# Fitting a nanobody to an S4 domain

How does a binder grip a surface that is partly greasy and partly polar? On this RNA-binding S4 domain-containing protein from Oscillospiraceae, strands, loops and the end of a helix put hydrophobic side chains beside charged ones and bare backbone. A binder must cover the greasy parts without leaving buried polar groups short of hydrogen bonds.

Target sequence: MERISVKITTEYIKLDSLLKFAGIAETGGHAKEIVQEGDCLVNGETCTQRGKKIRPGDEVTVGDYVLEVSHGH

Starting nanobody: EVQLQASGGGLVQAGGSLRLSCAASRSLALFGAMGWYRQAPGKQRELVASISLVGKTKYPDSVKGRFAISRDNAENTVYLQMNSLKPEDTAVYYCNTPDILGEEFWGQGTQVTVSS

Here is the predicted structure of the unmutated complex.
Amino acid sequence: MERISVKITTEYIKLDSLLKFAGIAETGGHAKEIVQEGDCLVNGETCTQRGKKIRPGDEVTVGDYVLEVSHGH
Amino acid sequence: EVQLQASGGGLVQAGGSLRLSCAASRSLALFGAMGWYRQAPGKQRELVASISLVGKTKYPDSVKGRFAISRDNAENTVYLQMNSLKPEDTAVYYCNTPDILGEEFWGQGTQVTVSS
């Protein structure tokens, strides 16, 4: 598992937007498929809600990656 | 304020190599994908390499196999390794993420000159 730091300046980023931002998904449709097929864990639990709000302190596991979300100021 | 500063250019003979560096004033984790661009006199700026936050890379055919982009998020630096350089690679090279920073944030760039 590779751990990737993601910094956001907003209160949250939606799960599908996070996958696009990180480059795991190239399109919103691809991100939607990844989430709805149950390929994402949010803080260790499967999440199929593409609009799930991901906040600083959350971890998203998808494929070979762990996205560590933190505040960028 | 975000600043991206490209460096490492110079004069090199055809067939040679150069490694460019792009230092960011803020964490690269804020920008997601990063890219290297170049502009020769009288030509439009073109993308020559991009790298996503997770490390996926893309290159146009004109440089594929010769250029390699990498990123070091811990050092807030993006690199462009340029091998087998040709005179047509002569340009000012810029690093940017225009999808995030907008088209206005083109810094000074670094001159690469390839002589035959």

Numbering runs sequentially along each chain, with no antibody scheme, and every mutation is in the nanobody. All structures and binding effects here are computed, not measured.

## CDR1 and CDR2 along the strand and helix

Problem: Ser52 in CDR2 grazes the target's Ala22 and Gly23. Is S52I tolerated without loss of affinity?

Solution: No, affinity is predicted to fall, and the starting design remains the running best. The mutant has no reliable pose. A branched side chain may need more room than the end of the helix offers.

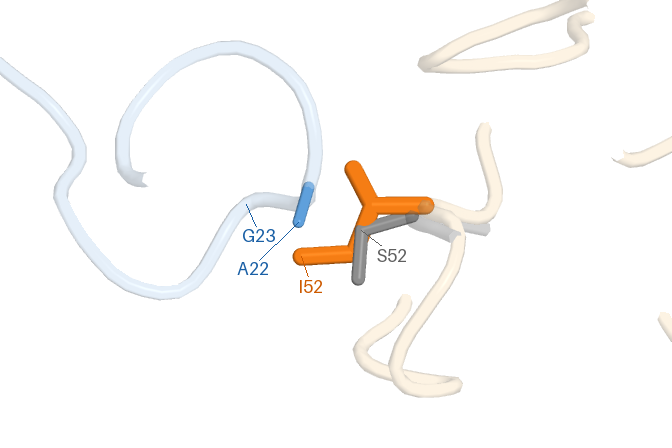
S52I beside Ala22 and Gly23, with the old side chain gray, the new one orange and target residues blue. Only one of the repeated predictions is pictured each time, with dashes for its possible hydrogen bonds; the text counts only contacts that most of the models share.

Problem: Ala29 in CDR1 lies against the target's Ser5, Val6 and Lys7, and its backbone hydrogen-bonds to that of Lys7. Is A29W beneficial, detrimental or neutral?

Solution: Strongly detrimental, by prediction. The complex cannot be modelled with confidence. Backbone pairing holds two chains close, which probably leaves no space for an indole ring.

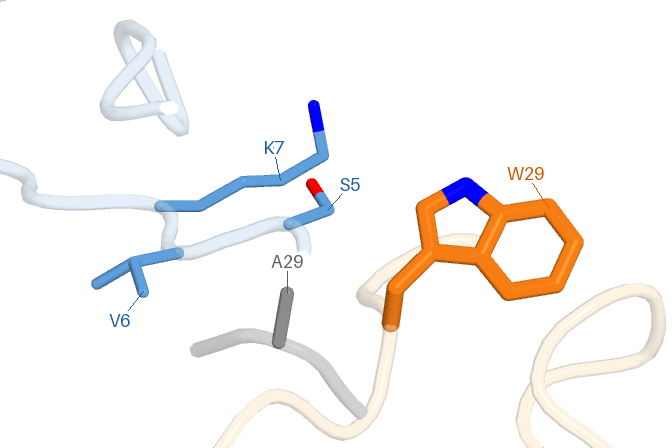
A29W laid onto the earlier design's pose, with target Ser5, Val6 and Lys7.

Problem: Take those same residues, Ala29 on the target's strand and Ser52 near its helix. Is A29S/S52A worth synthesizing for tighter binding?

Solution: Yes, it is predicted to bind better, and it becomes the running best. Ser29 keeps the backbone bond to the target's Lys7 and adds a hydrogen bond to the Ser5 backbone, while Ala52 still only brushes Ala22 and Gly23. The added bond is a plausible cause, but neither mutation is tested alone.

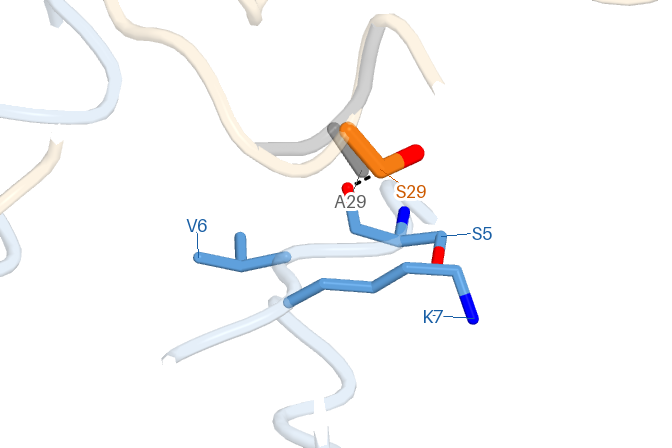
A29S beside target Ser5, Val6 and Lys7.

Problem: Leu30 rests on the target's Lys7 and Gly72. Val54 pairs its backbone with the target's Ala22 and also contacts Gly23, Ile24 and Tyr65. Is L30M/V54Y a stronger or weaker binder than the running best?

Solution: A much weaker one, by prediction, with no dependable pose. Tyrosine may overfill the space around valine, or flexible methionine may seat poorly; we cannot separate the two.

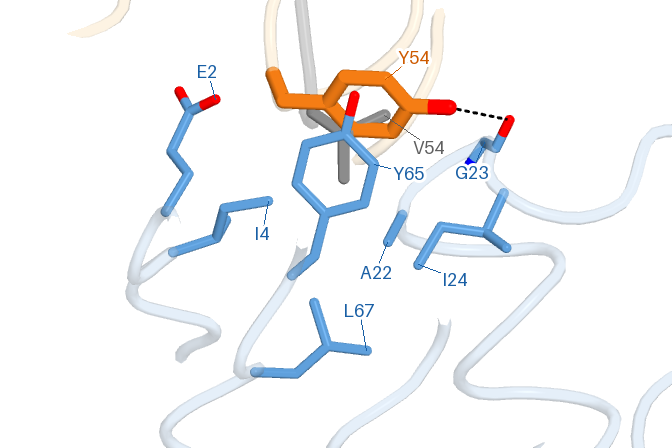
V54Y among target Ile4, Ala22, Gly23, Ile24 and Tyr65.

Problem: Consider just Leu30, on the target's Lys7 and Gly72. Would the nanobody bind better or worse after L30I?

Solution: Far worse, the prediction says. Ile30 still meets Lys7 but misses Gly72, and binder Ser29 stops packing against the target's Ser5. These side chains are isomers, so shape is the likely issue: branching nearer the backbone may shift the loop.

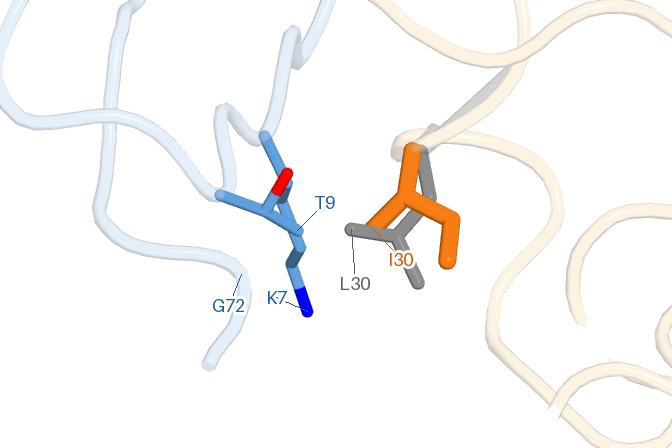
L30I with target Lys7, Thr9 and Gly72.

Problem: Ser29 hydrogen-bonds to the target's Ser5 and Lys7, and Phe31 has only a glancing contact with its Phe21. Is S29L/F31Y tolerated?

Solution: No, predicted affinity drops sharply, and the pose is uncertain. Leucine lacks serine's hydroxyl and may crowd the strand, though the tyrosine could also be responsible.

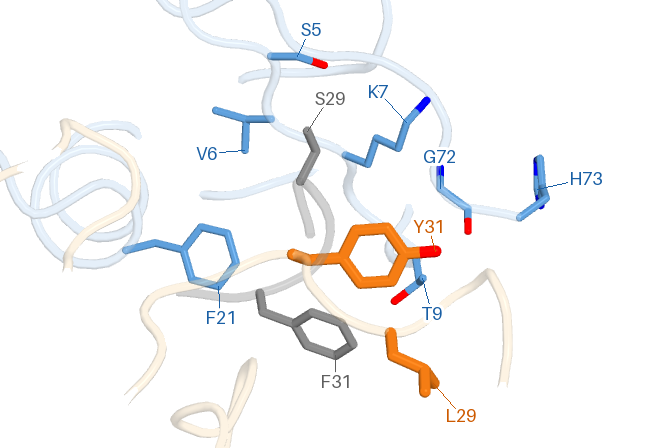
S29L/F31Y laid onto the earlier design's pose, with target Ser5, Val6, Lys7 and Phe21.

Problem: Ser27 leans on the target's Lys7, while Leu53 covers its Ile4, Val6, Phe21 and Ala22. Which label suits S27R/L53T: beneficial, detrimental or neutral?

Solution: Detrimental, by a wide predicted margin. No convincing pose emerges. Arginine would bring positive charge near a lysine, and threonine would offer less hydrophobic cover, so either could explain it.

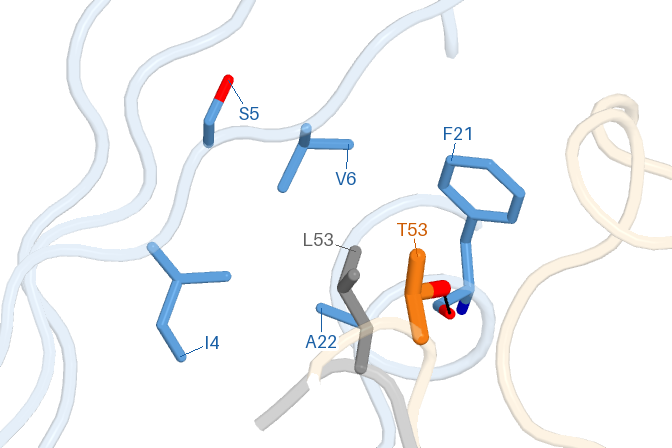
L53T with target Ile4, Val6, Phe21 and Ala22.

## Around the end of the helix

Problem: In the running best, Lys56 of CDR2 only skims the target's Gly23, Ile24 and Tyr65. Is K56H worth making?

Solution: No, it is expected to bind worse. Yet His56 forms a hydrogen bond to Tyr65, so the contacts do not explain the loss. A new hydrogen bond does not guarantee a net gain.

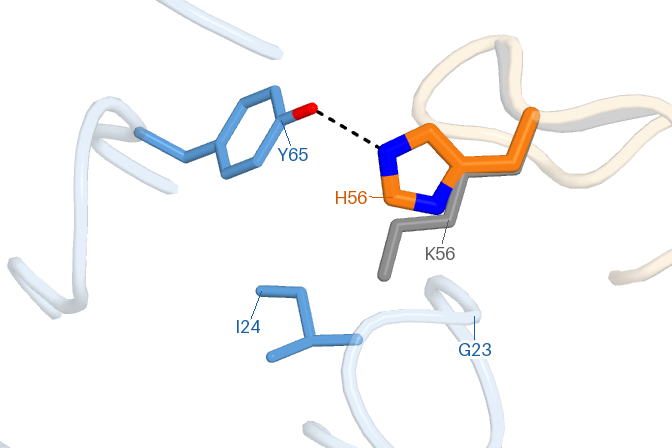
K56H near target Gly23, Ile24 and Tyr65.

Problem: Return to Ser29, bonded to the target's Ser5 and Lys7, and Phe31, at the edge of its Phe21. Does S29R/F31L give a stronger binder or a weaker one?

Solution: A far weaker one is predicted, and its placement is unreliable. Arginine is long and shares the charge of Lys7, but losing the binder's aromatic ring may matter too.

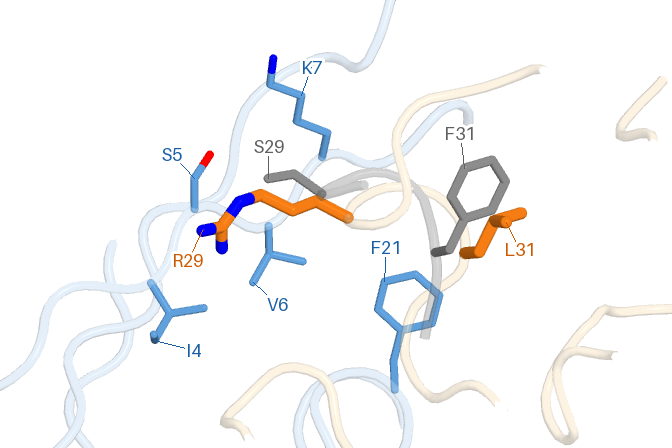
S29R/F31L with target Ser5, Val6, Lys7 and Phe21.

Problem: Gly32 in CDR1 hardly reaches the target's Phe21. Would binding be better or worse after G32W?

Solution: Much worse, as computed, with no trustworthy pose. A light contact need not mean spare room: the loop may depend on glycine's small size or unusual backbone freedom.

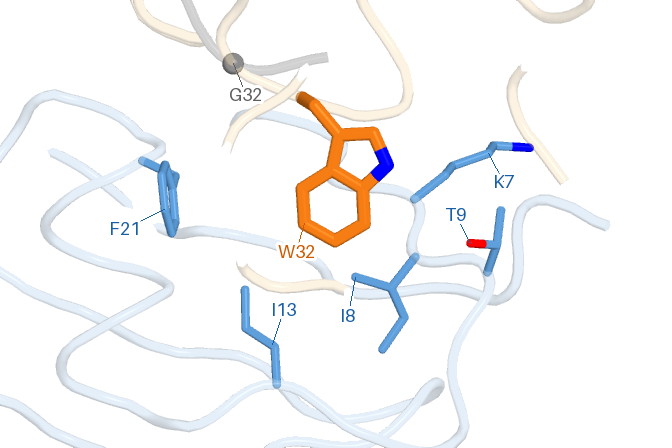
G32W near target Ile8, Ile13 and Phe21.

## CDR3 and the patch around Ile13

Problem: Ile100 nestles against the target's Ile8, Ile13 and Phe21. Can the nanobody take I100L without losing affinity?

Solution: No, modelled affinity declines. Leu100 keeps those partners and also reaches the target's Thr10, so the contacts offer no clear reason. Isoleucine's shape may simply fit this version of the loop better.

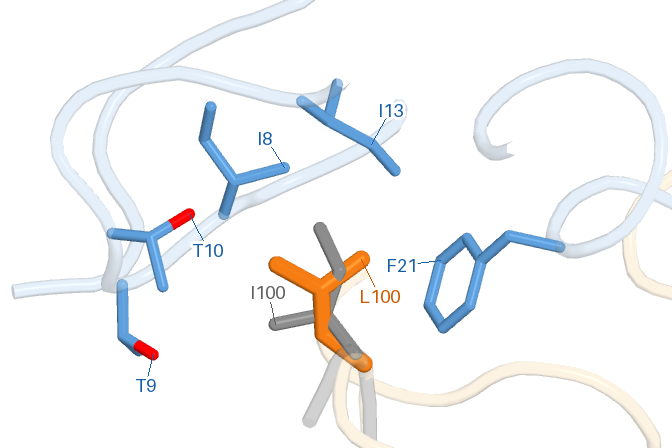
I100L with target Ile8, Thr10, Ile13 and Phe21.

Problem: Pro98 makes only slight contact with the target's Phe21. Should we label P98G beneficial, detrimental or neutral?

Solution: Beneficial, by prediction, and the mutant becomes the running best, now carrying A29S/S52A/P98G. Gly98 touches Phe21 just as lightly, so direct contact does not account for the gain. Removing proline's ring may let CDR3 settle more comfortably.

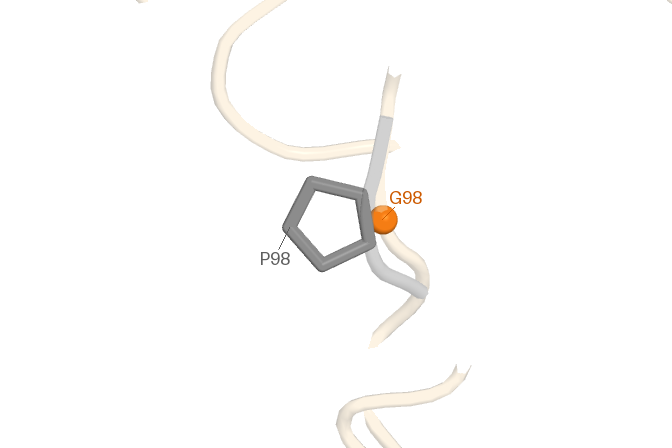
P98G, with no target residue close enough to be drawn.

Problem: With Gly98 in place, Ile100 still sits on the target's Ile8, Ile13 and Phe21. Is I100L worth synthesizing in this background?

Solution: Probably not; predicted binding is about unchanged, and we keep isoleucine. Leu100 trades the target's Ile13 for Thr10. Binder Leu101 leaves Thr10, and binder Arg26 loses its hydrogen bond to the target's Gly72 backbone. A more flexible loop may absorb a swap that was costly before.

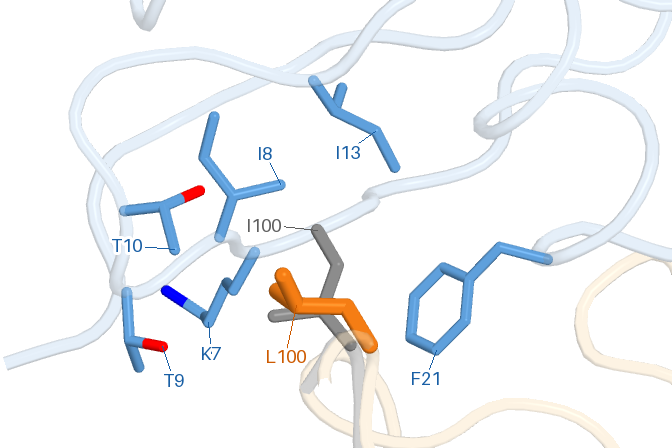
I100L in the Gly98 background, with target Ile8, Thr10, Ile13 and Phe21.

## The strand around Lys7 and the neighbouring hydrophobic patch

Problem: Ser29 hydrogen-bonds to the backbone of the target's Ser5 and Lys7 and packs against both. Is S29D a stronger or weaker binder than the running best?

Solution: Neither; it is predicted to bind equivalently, and serine stays. Asp29 hydrogen-bonds to Ser5, keeps the backbone pairing and forms a salt bridge with Lys7, but binder Arg26 loses its bond to the target's Gly72. That loss, or the cost of stripping water from the charges, may cancel the gain.

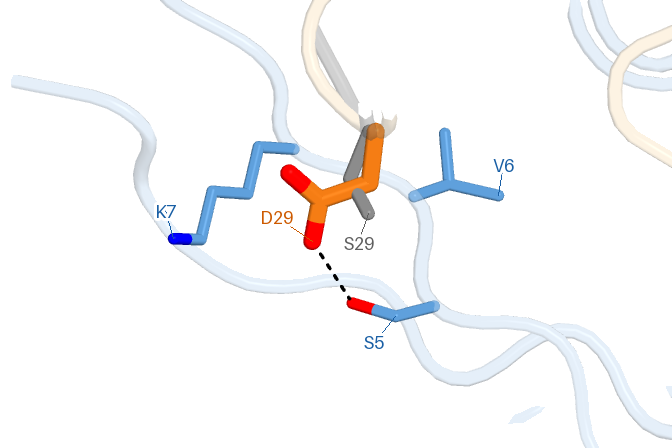
S29D beside target Ser5, Val6 and Lys7.

Problem: Leu30 contacts the target's Lys7 and Gly72, and Leu53 its Val6, Phe21 and Ala22. Would the nanobody bind better or worse after L30Y/L53Y?

Solution: Far worse, according to the prediction. Tyr30 leaves Lys7, reaches the target's Thr9 and bonds to its His73 backbone. Tyr53 spreads onto Ile4 and Ser5 and bonds to the Ser5 backbone. Meanwhile, binder Ser29 loses its bond and packing with Ser5, and binder Arg26 its bond to Gly72. One or both rings seem to win contacts by displacing CDR1.

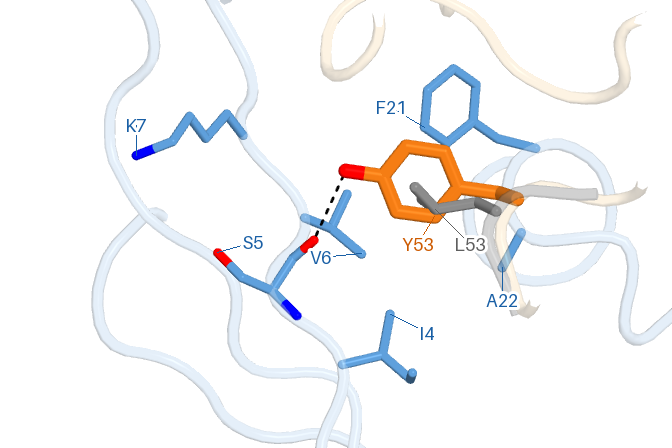
L53Y with target Ile4, Ser5, Val6, Phe21 and Ala22.

Problem: Now take Leu53 alone, on the target's Val6, Phe21 and Ala22. Is L53F tolerated?

Solution: No, a large loss of affinity is predicted, and the mutant cannot be placed with confidence. Phenylalanine is hydrophobic too, so its larger, flat shape is the likely obstacle.

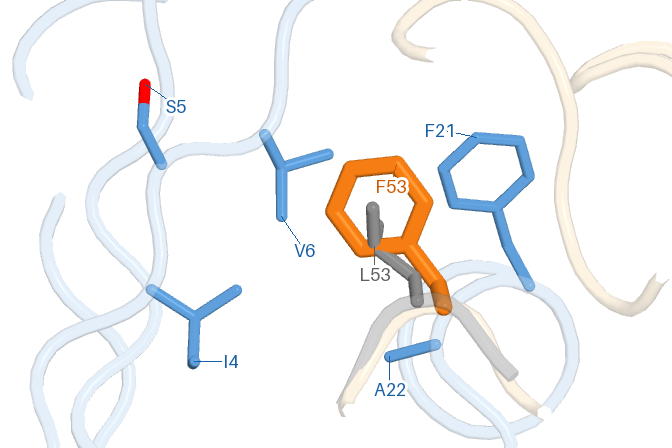
L53F with target Val6, Phe21 and Ala22.

Problem: Ser27 sits against the target's Lys7. Is S27K beneficial, detrimental or neutral?

Solution: Heavily detrimental, as modelled. The binder's Lys27 scarcely meets Lys7, and its Ser29 loses the hydrogen bond to the target's Ser5 backbone. Like charges may be pushing the loop away, which would also fit the earlier mutant containing S27R.

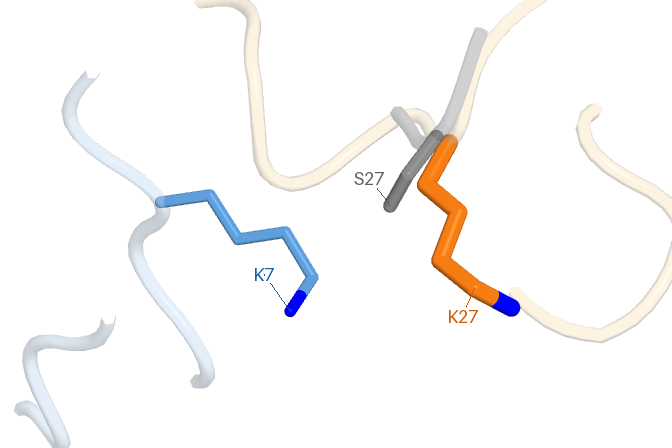
S27K beside target Lys7.

Problem: Gly32 lies at the fringe of the target's Phe21. Is G32P worth making for tighter binding?

Solution: No, it is expected to bind far worse. Pro32 does pack against Phe21, but binder Leu101 loses contact with the target's Thr10. Together with G32W, this suggests that added bulk or restricted backbone motion here disturbs the loops.

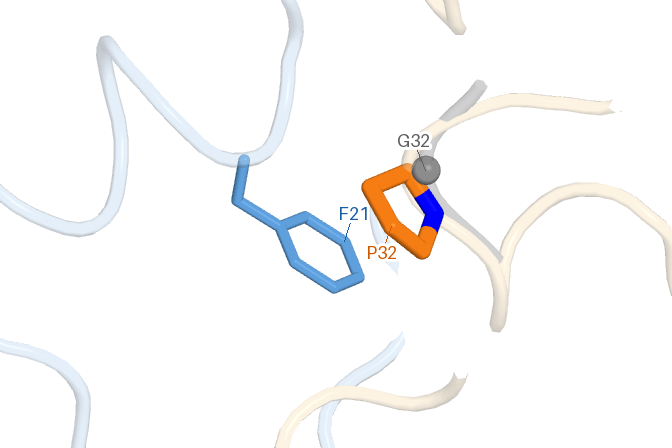
G32P beside target Phe21.

Problem: Leu53 covers the target's Val6, Phe21 and Ala22. Which better describes L53R, a stronger binder than the running best or a weaker one?

Solution: A much weaker one, by prediction, with no credible pose. Arginine probably forces a long, charged group onto a hydrophobic patch that cannot compensate for the water it gives up.

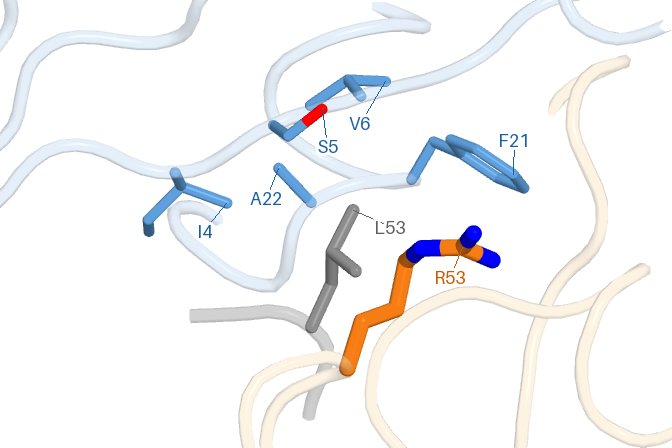
L53R with target Val6, Phe21 and Ala22.

## What this target asks of a binder

The best design overall carries A29S/S52A/P98G. It is predicted to bind far better than the start, with a confidently modelled interface.

Final sequence: EVQLQASGGGLVQAGGSLRLSCAASRSLSLFGAMGWYRQAPGKQRELVASIALVGKTKYPDSVKGRFAISRDNAENTVYLQMNSLKPEDTAVYYCNTGDILGEEFWGQGTQVTVSS

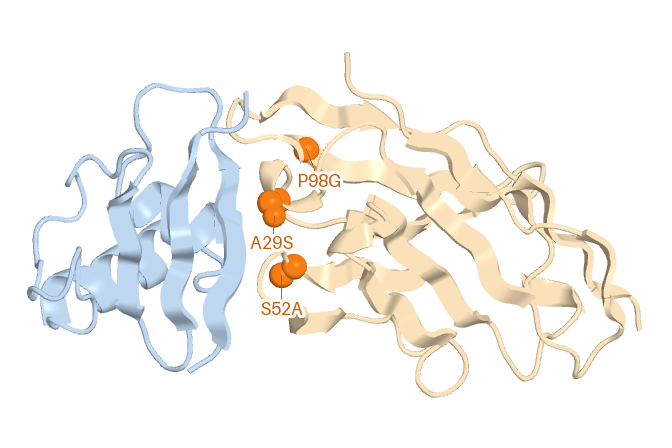
The whole final complex, with the target pale blue, the nanobody pale orange and the side chains that differ from the start as orange spheres.

In CDR1, the predictions favor a close fit to the target's strand. Position 29 pairs its backbone with the target's Lys7 and suits a short polar side chain, serine or aspartate, that can bond to Ser5. Ser27 and Leu30 also rest on Lys7, while Leu30 and Arg26 hold the target's Gly72. Position 32 does best as glycine.

In CDR2, they favor a small residue at 52 and leucine at 53, over the target's Val6, Phe21 and Ala22. Val54 bonds to the Ala22 backbone and packs against the target's Ile4, Ile24 and Tyr65. Lysine is preferred to histidine at 56, and Lys58 forms a salt bridge with the target's Glu26, though no mutant tests its value.

In CDR3, they favor glycine over proline at 98 and a branched hydrophobic residue at 100, facing the target's Ile8, Ile13 and Phe21, with Leu101 on its Thr10.

The predictions argue against bulk at 29, 32 and 52, positive charge at 27, isoleucine at 30, and aromatic or positively charged side chains at 53. They also caution against chasing new contacts for their own sake, especially when those pull CDR1 off the strand.